Target, a DeoR-family transcriptional regulator from Gammaproteobacteria: MTRQCIQQVHFSKAFIGIDGWQPETGFTGRDMMRTDVVNAVLEKECEAIVLTDSSKFGAVHSYSIGPVERFNRVITDSKIRASDLMYLEHSKLTVHVVDI

Starting antibody Fv, with heavy chain (HC) and light chain (LC) each numbered sequentially: VH: DVQLQESGPSLVKPSQTLSLTCSVTGDSITRGIWSWIRKFPGNRLEYMGYVNFGGSTFYNPSLKSRISITRDTSKNQYYLDLNSVTTEDTATYYCANLGKGYWGQGTLVTVSA VL: DIVLTQSPATLSVTPGNSVSLSCRASQSIRFYLHWYQQKSHESPRLLIKYASTLESGIPSRFRGRGRGTRFRLSINSVETEDFGMYFCQQALTDNLTFGGGTKLEIK

The predicted pose of the binder on its target:
Amino acid sequence: MTRQCIQQVHFSKAFIGIDGWQPETGFTGRDMMRTDVVNAVLEKECEAIVLTDSSKFGAVHSYSIGPVERFNRVITDSKIRASDLMYLEHSKLTVHVVDI
Amino acid sequence: DVQLQESGPSLVKPSQTLSLTCSVTGDSITRGIWSWIRKFPGNRLEYMGYVNFGGSTFYNPSLKSRISITRDTSKNQYYLDLNSVTTEDTATYYCANLGKGYWGQGTLVTVSA
Amino acid sequence: DIVLTQSPATLSVTPGNSVSLSCRASQSIRFYLHWYQQKSHESPRLLIKYASTLESGIPSRFRGRGRGTRFRLSINSVETEDFGMYFCQQALTDNLTFGGGTKLEIK
């Protein structure tokens, strides 16, 4: 039902929340139904933007959000570790760090 | 077409401060992690430290009392100051953004009386 | 500090033969290991990122493997342009460290 509705709608940008990130697992989610909605959105021709606080980097949850290569940008806060930022940059993601 | 270029003196006397500039074109130093690395005679590499997107720094503990990395975002430049140099600081100095894979050409700095 | 130990220090090889270079970490760095090549009078060049991922534009004769504390760089059928220094680098911590290097030279 939700997947069918998403497939009928056109949009240029999608802002995606995540629950976890590790290089080994990629982006992950805690809730199966929300994660399935996100993955349906990622099948559309749109710019995919991760919007999350930096506490999610290093966490791993049950459901994959991805693949990583599908995403265009990550917006996060200034508490991101340098090693995670460097990894995201190596993955061809544009990373925007905001204060506050 | 991002370029990093080191500039500064090629000869520094012992006990003085070694000061280098990295000029960055094609990207903003307000994004990512901007590093200094040096290569000694004998081909040993040493990571010296960085200044990040927000101006926070990290310094190699072996250099912590002598090193300062600063930046000027209006000039899109970042800097290395290494105090109280000795002949052991003779090396080729590189600026780099390791996450994005950019390196300067390197500049040889000789510390000699 | 995370210490990276590379071996051998020098490796002599005839072009066309294959070689394997070793990098050992003093503690687990998971897959946070990069391999660089540096030729005389050039800046370091990233070959392999995160233990096994080939950097764009690097020939497929280069292969990285390993996880944890033991890593290897293989070069299948060494070409004359491959001679030079090879460094491993850990990127797990902010105190990035390099290995001591392996010199690959013509036999």

All structures and binding outcomes here are computed predictions, not measurements.

## Candidate 1: HC 99

HC Gly99, in CDR-H3, hydrogen-bonds through its backbone to target His90. What does serine in its place do?

Prediction: The modelled interface deteriorates sharply, with no reliable pose. This loop, as it stands, may need glycine's flexibility.

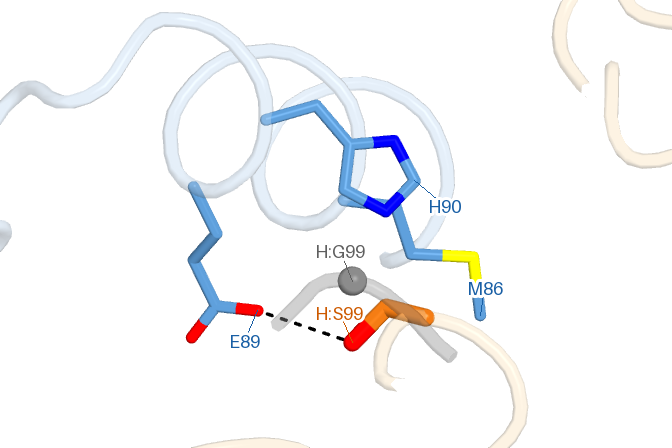
Serine (new, orange) in place of HC Gly99 (old, gray), with target Met86, Glu89 and His90 (blue). In every panel, a dashed line is a polar contact in that particular model; a bond that most other predictions lack is treated as absent in the text.

## Candidate 2: HC 54

HC Gly54, in CDR-H2, has no steady target contact. Does asparagine in its place matter?

Prediction: The modelled interface is essentially unchanged. Asparagine only grazes target Ser78 and Asp99, probably too lightly to help. The starting sequence remains the working design.

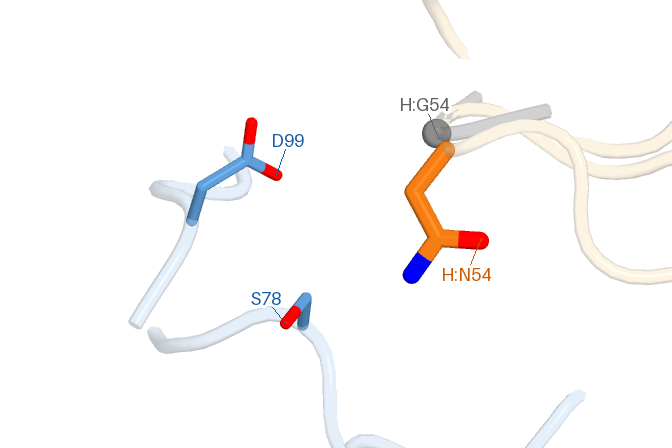
Asparagine in place of HC Gly54, with target Ser78 and Asp99.

## Candidate 3: HC 54 and 99

What about both together: asparagine in place of the non-contacting HC Gly54, and serine in place of HC Gly99, which bonds to target His90?

Prediction: The pair is computed to be unfavorable, and its placement is uncertain. Serine is the likelier cause, given each swap's result alone.

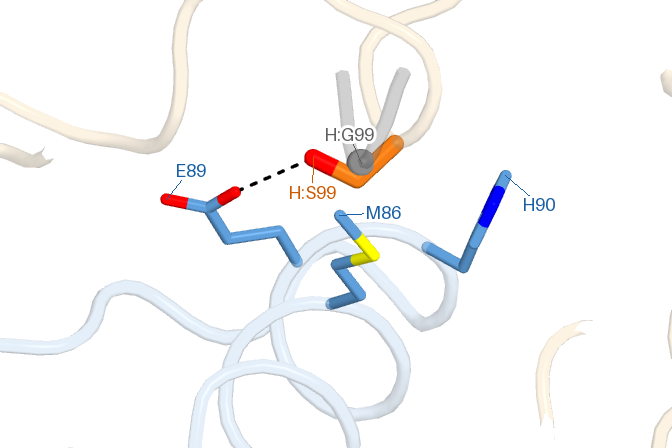
Serine in place of HC Gly99, with target Met86, Glu89 and His90.

## Candidate 4: HC 50

HC Tyr50, in CDR-H2, rests against target Ala82. How does lysine in its place fare?

Prediction: This swap is computed to be strongly unfavorable, leaving no dependable pose. A flexible, charged chain probably covers alanine's methyl group less well than a ring does.

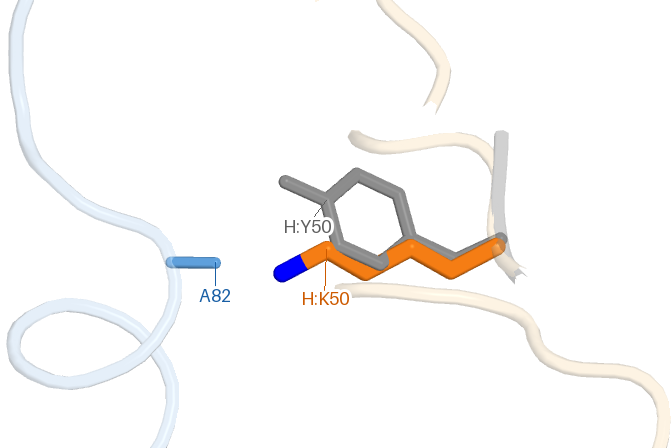
Lysine in place of HC Tyr50, overlaid on the earlier pose, with target Ala82.

## Candidate 5: HC 33 and 99

HC Ile33, in CDR-H1, lies against the target's helical Ala82, Leu85 and Met86, while HC Gly99 bonds to His90. What follows from valine in place of Ile33 and serine in place of Gly99?

Prediction: The modelled interface deteriorates greatly and the binder finds no clear position. Serine alone does likewise, so the shorter valine cannot be judged.

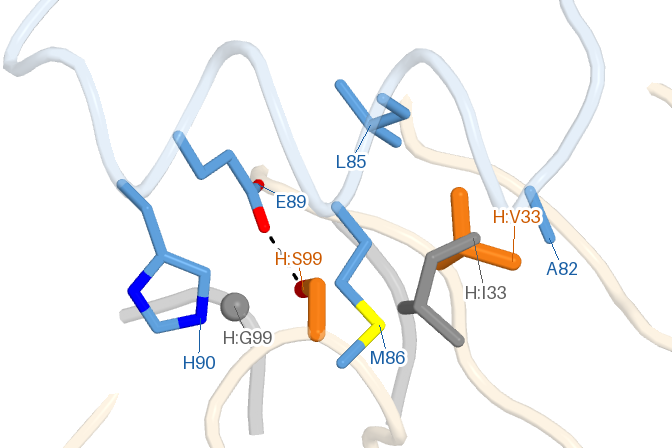
Valine in place of HC Ile33 and serine in place of HC Gly99, with target Ala82, Leu85, Met86, Glu89 and His90.

## Candidate 6: HC 31 and 100

HC Arg31, in CDR-H1, makes no lasting contact, and HC Lys100, in CDR-H3, leans on target Glu89. What happens with glycine in place of Arg31 and arginine in place of Lys100?

Prediction: The modelled interface improves, and this becomes the working design. HC Arg100 keeps the packing and adds a salt bridge to Glu89, HC Gly31 makes no steady contact, and LC Leu96 now meets target Met86. Arginine's broad charged tip suits a carboxylate, but neither swap is tested alone.

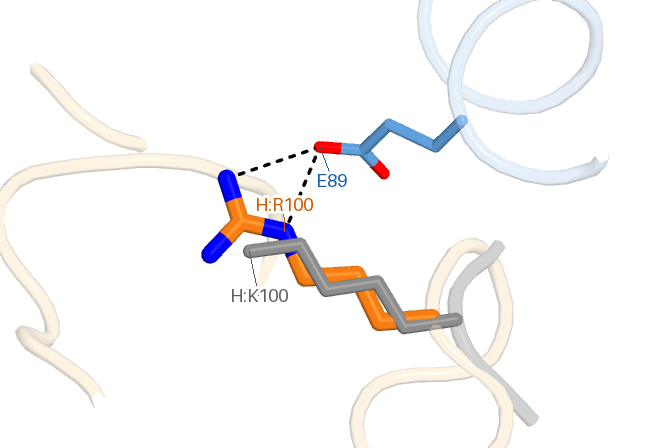
Arginine in place of HC Lys100, with target Glu89.

## Candidate 7: HC 33 and LC 30

HC Ile33 covers target Ala82, Leu85 and Met86, and LC Arg30, in CDR-L1, forms a salt bridge with target Glu24. What about arginine in place of Ile33 and isoleucine in place of Arg30?

Prediction: Together they are computed to be highly unfavorable, with no trustworthy pose. Either a charge on the hydrophobic patch or the loss of a partner for Glu24 could explain it.

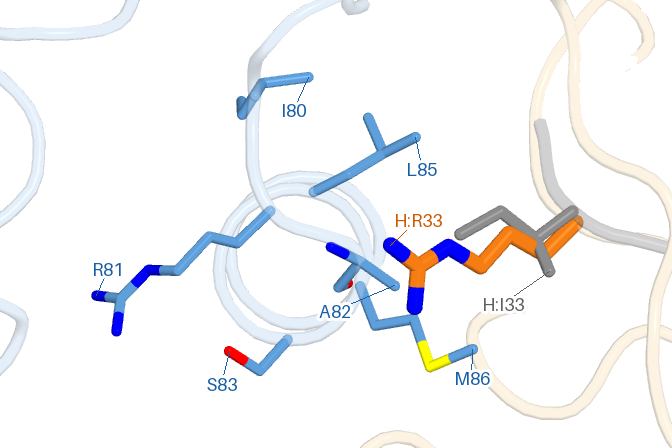
Arginine in place of HC Ile33, overlaid on the earlier pose, with target residues including Ala82, Leu85 and Met86.

## Candidate 8: HC 54

HC Gly54 still lacks a steady contact. How does asparagine in its place suit the current working design?

Prediction: Here the modelled interface deteriorates. Asparagine again just brushes target Ser78 and Asp99, which does not explain the decline.

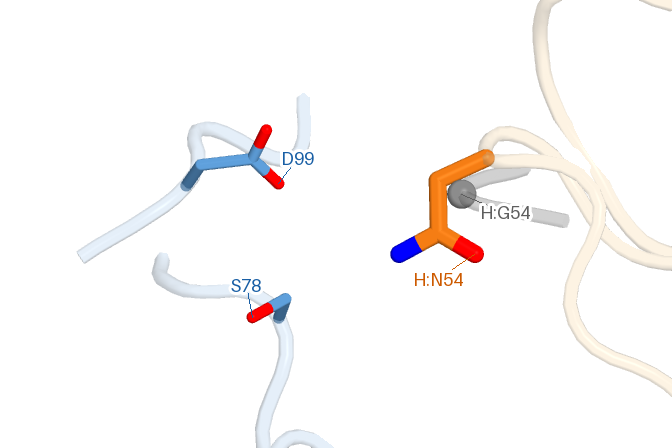
Asparagine in place of HC Gly54, with target Ser78 and Asp99.

## Candidate 9: HC 101

HC Gly101, in CDR-H3, has no regular partner on the target. What does glutamate in its place do?

Prediction: The swap is computed to be favorable and joins the working design. Glutamate settles against target His90, plausibly adding contact that glycine cannot supply.

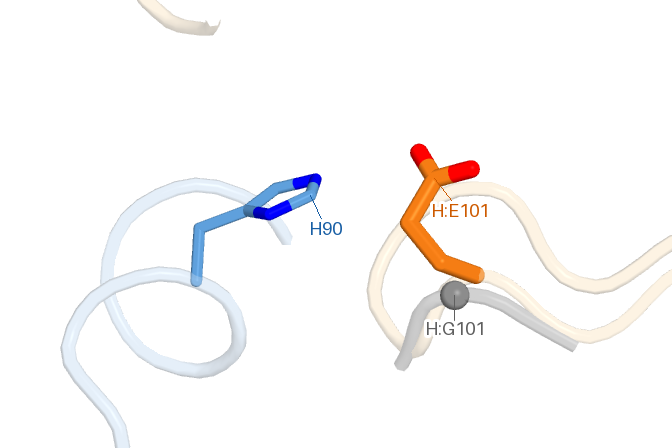
Glutamate in place of HC Gly101, with target His90.

## Candidate 10: HC 54

With HC Glu101 present, what comes of asparagine in place of the non-contacting HC Gly54?

Prediction: The change is computed to be unfavorable. Asparagine skims target Ser78, while target His90 gains a hydrogen bond from LC Tyr50 and loses its packing with HC Glu101. That exchange may be a net loss.

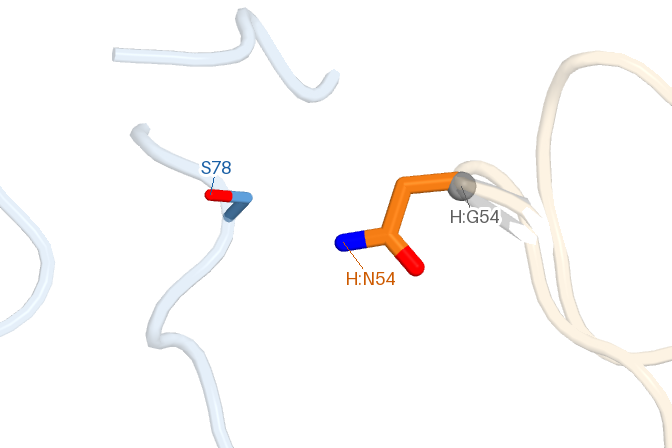
Asparagine in place of HC Gly54, with target Ser78.

## Candidate 11: HC 50 and 100

HC Tyr50 touches target Ala82, and HC Arg100 pairs with target Glu89. What is the effect of leucine in place of Tyr50 and aspartate in place of Arg100?

Prediction: The modelled interface deteriorates severely, and no convincing pose emerges. Aspartate would likely repel Glu89, though losing the tyrosine ring may also count.

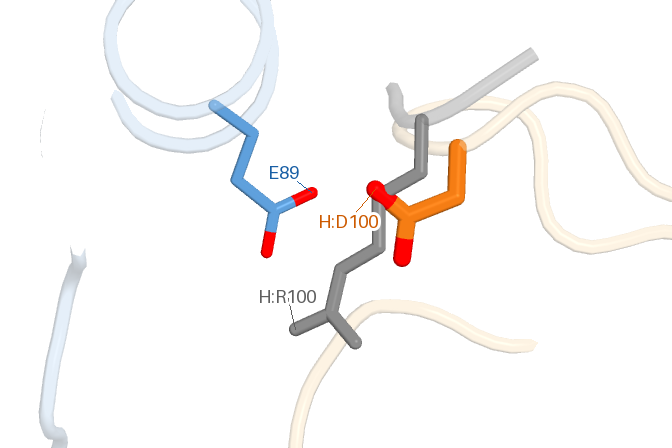
Aspartate in place of HC Arg100, with target Glu89.

## Candidate 12: HC 98 and LC 50

The backbone of HC Leu98, in CDR-H3, bonds to target His90. LC Tyr50, in CDR-L2, lies against target Tyr87 and His90 and hydrogen-bonds to Tyr87's backbone. What about valine in place of Leu98 and arginine in place of Tyr50?

Prediction: This combination is computed to be very unfavorable, with its pose unresolved. Arginine may fit the two target rings poorly, or valine's branching may disturb the loop.

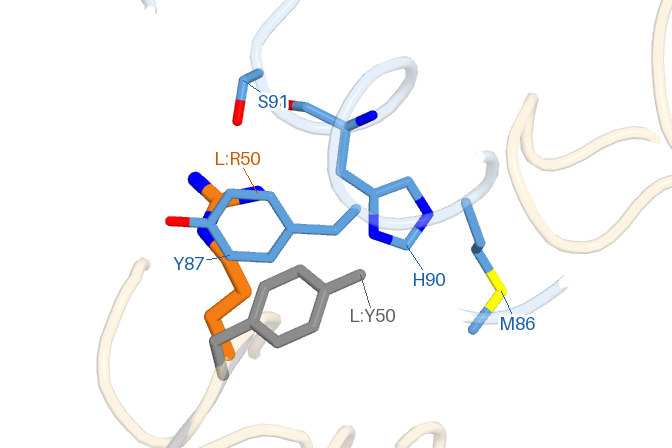
Arginine in place of LC Tyr50, with target Met86, Tyr87, His90 and Ser91.

## Candidate 13: LC 92

LC Leu92, in CDR-L3, scarcely reaches target Ser83. How does glutamate in its place fare?

Prediction: The modelled interface deteriorates despite new hydrogen bonds, from Glu92's backbone to target Arg81 and from HC Gly99's backbone and LC Tyr50 to target His90. HC Glu101 leaves His90 and LC Leu96 leaves target Met86, so the lost packing may outweigh those bonds.

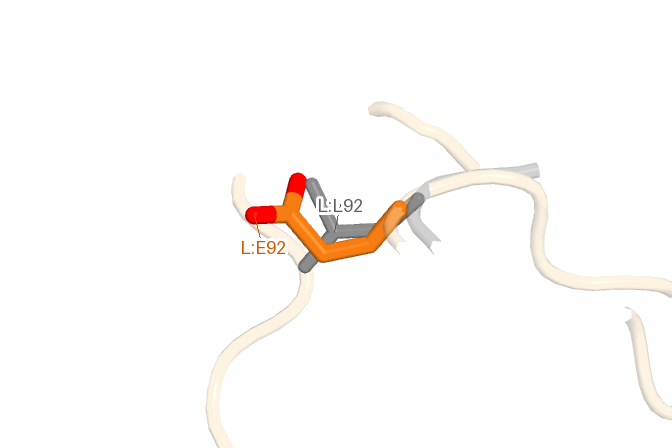
Glutamate in place of LC Leu92, with no target residue near enough to show.

## Candidate 14: LC 32

LC Tyr32, in CDR-L1, lightly touches target Pro23 and Ser83. What does lysine in its place do?

Prediction: The result is computed to be strongly unfavorable, with no settled pose. Such light contacts hardly explain this; the tyrosine may support neighboring binder residues.

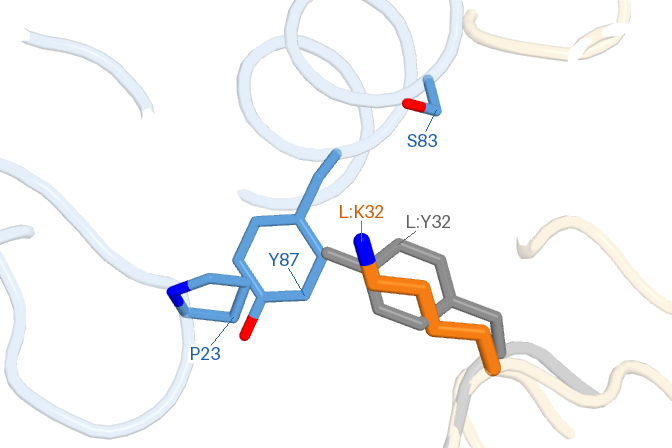
Lysine in place of LC Tyr32, with target Pro23, Ser83 and Tyr87.

## Candidate 15: HC 99

HC Gly99 now only grazes target Met86, Glu89 and His90. What happens with serine in its place?

Prediction: The modelled interface improves, and serine enters the working design. It nestles against Met86 and His90 and hydrogen-bonds to Glu89, while LC Glu55 gains a salt bridge to target Lys92. HC Leu98 and Glu101 lose their His90 contacts, and HC Ile33 leaves target Leu85. The swaps adopted since candidate 1 may have repositioned the loop so that a small polar side chain fits.

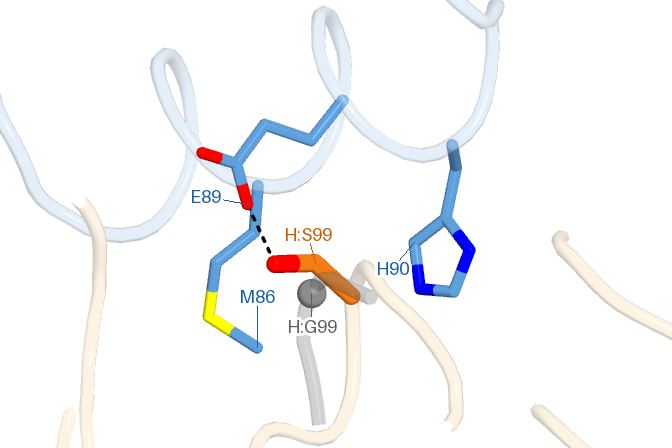
Serine in place of HC Gly99, with target Met86, Glu89 and His90.

## Candidate 16: HC 97 and LC 32

HC Asn97, in CDR-H3, brushes target Glu89, and LC Tyr32 brushes target Pro23 and Ser83. What follows from histidine in place of Asn97 and tryptophan in place of Tyr32?

Prediction: The modelled interface deteriorates sharply. Histidine stays marginal, while tryptophan presses on target Pro23, Ser83 and Tyr87. HC Ile33, Leu98 and Ser99 also gain contacts, but HC Arg100 loses its salt bridge to Glu89. That loss may matter, though neither swap can be singled out.

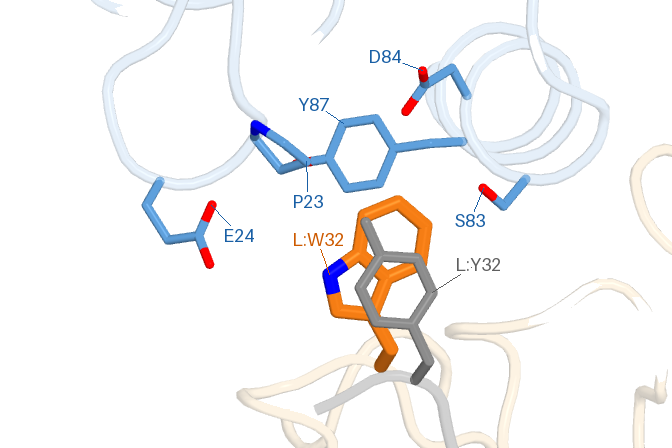
Tryptophan in place of LC Tyr32, with target Pro23, Glu24, Ser83, Asp84 and Tyr87.

## Candidate 17: HC 54

With HC Ser99 present, how does asparagine in place of the non-contacting HC Gly54 fare?

Prediction: The modelled interface holds about level, so glycine stays. Asparagine hardly meets target Ser78 and HC Ile33 regains target Leu85, apparently to little effect.

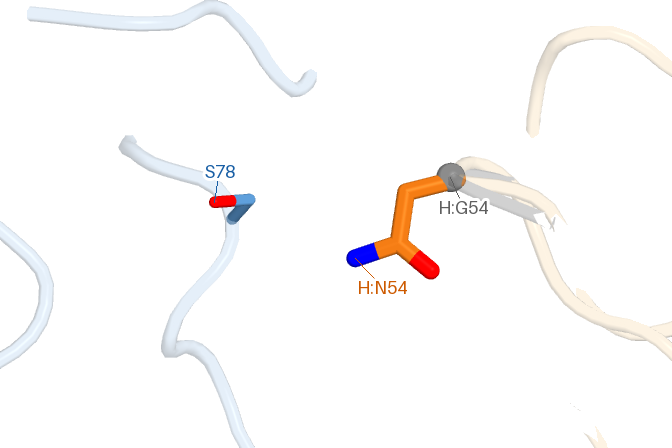
Asparagine in place of HC Gly54, with target Ser78.

## What the target wants

Candidate 15 is the best design overall, carrying the new HC Gly31, Ser99, Arg100 and Glu101. Its modelled interface improves greatly on the start and is predicted with moderate confidence.

Final sequence: VH: DVQLQESGPSLVKPSQTLSLTCSVTGDSITGGIWSWIRKFPGNRLEYMGYVNFGGSTFYNPSLKSRISITRDTSKNQYYLDLNSVTTEDTATYYCANLSREYWGQGTLVTVSA VL: DIVLTQSPATLSVTPGNSVSLSCRASQSIRFYLHWYQQKSHESPRLLIKYASTLESGIPSRFRGRGRGTRFRLSINSVETEDFGMYFCQQALTDNLTFGGGTKLEIK

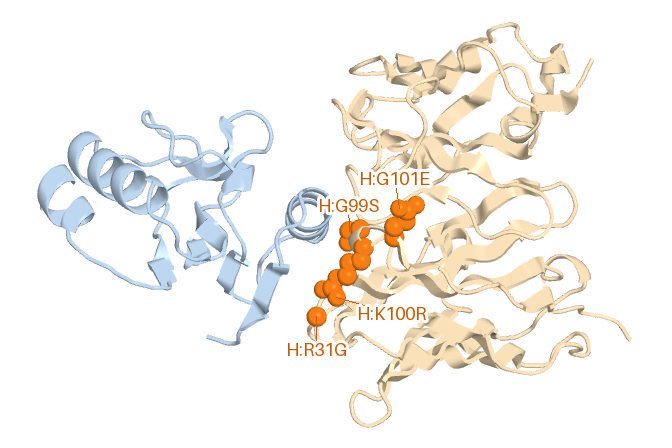
The final complex, with the target pale blue, the binder pale orange and changed side chains as orange spheres.

The predictions favor hydrophobic and aromatic cover for the target's helical stretch from Ala82 to His90. HC Ile33 and LC Leu96 share Met86, and LC Tyr50 meets Tyr87 and His90, with LC Lys49 also holding His90. Alongside, HC Phe53 covers target Ser78, Ile80, Leu85 and Val97, and LC Phe31 covers Pro23, Glu24 and Tyr87.

They also favor complementary charges: HC Arg100 for target Glu89, LC Arg30 and Arg67 for Glu24, and LC Glu55 for Lys92. A small hydrogen-bonding serine at HC 99 helps only once the earlier swaps are present. Glutamate at HC 101 is favorable when introduced, though its His90 contact does not persist.

The predictions argue against lysine at HC 50 or LC 32, glutamate at LC 92, and asparagine at HC 54, which never helps. Paired swaps also suggest, less certainly, avoiding charge at HC 33, an acid at HC 100, and the loss of LC Arg30 or Tyr50.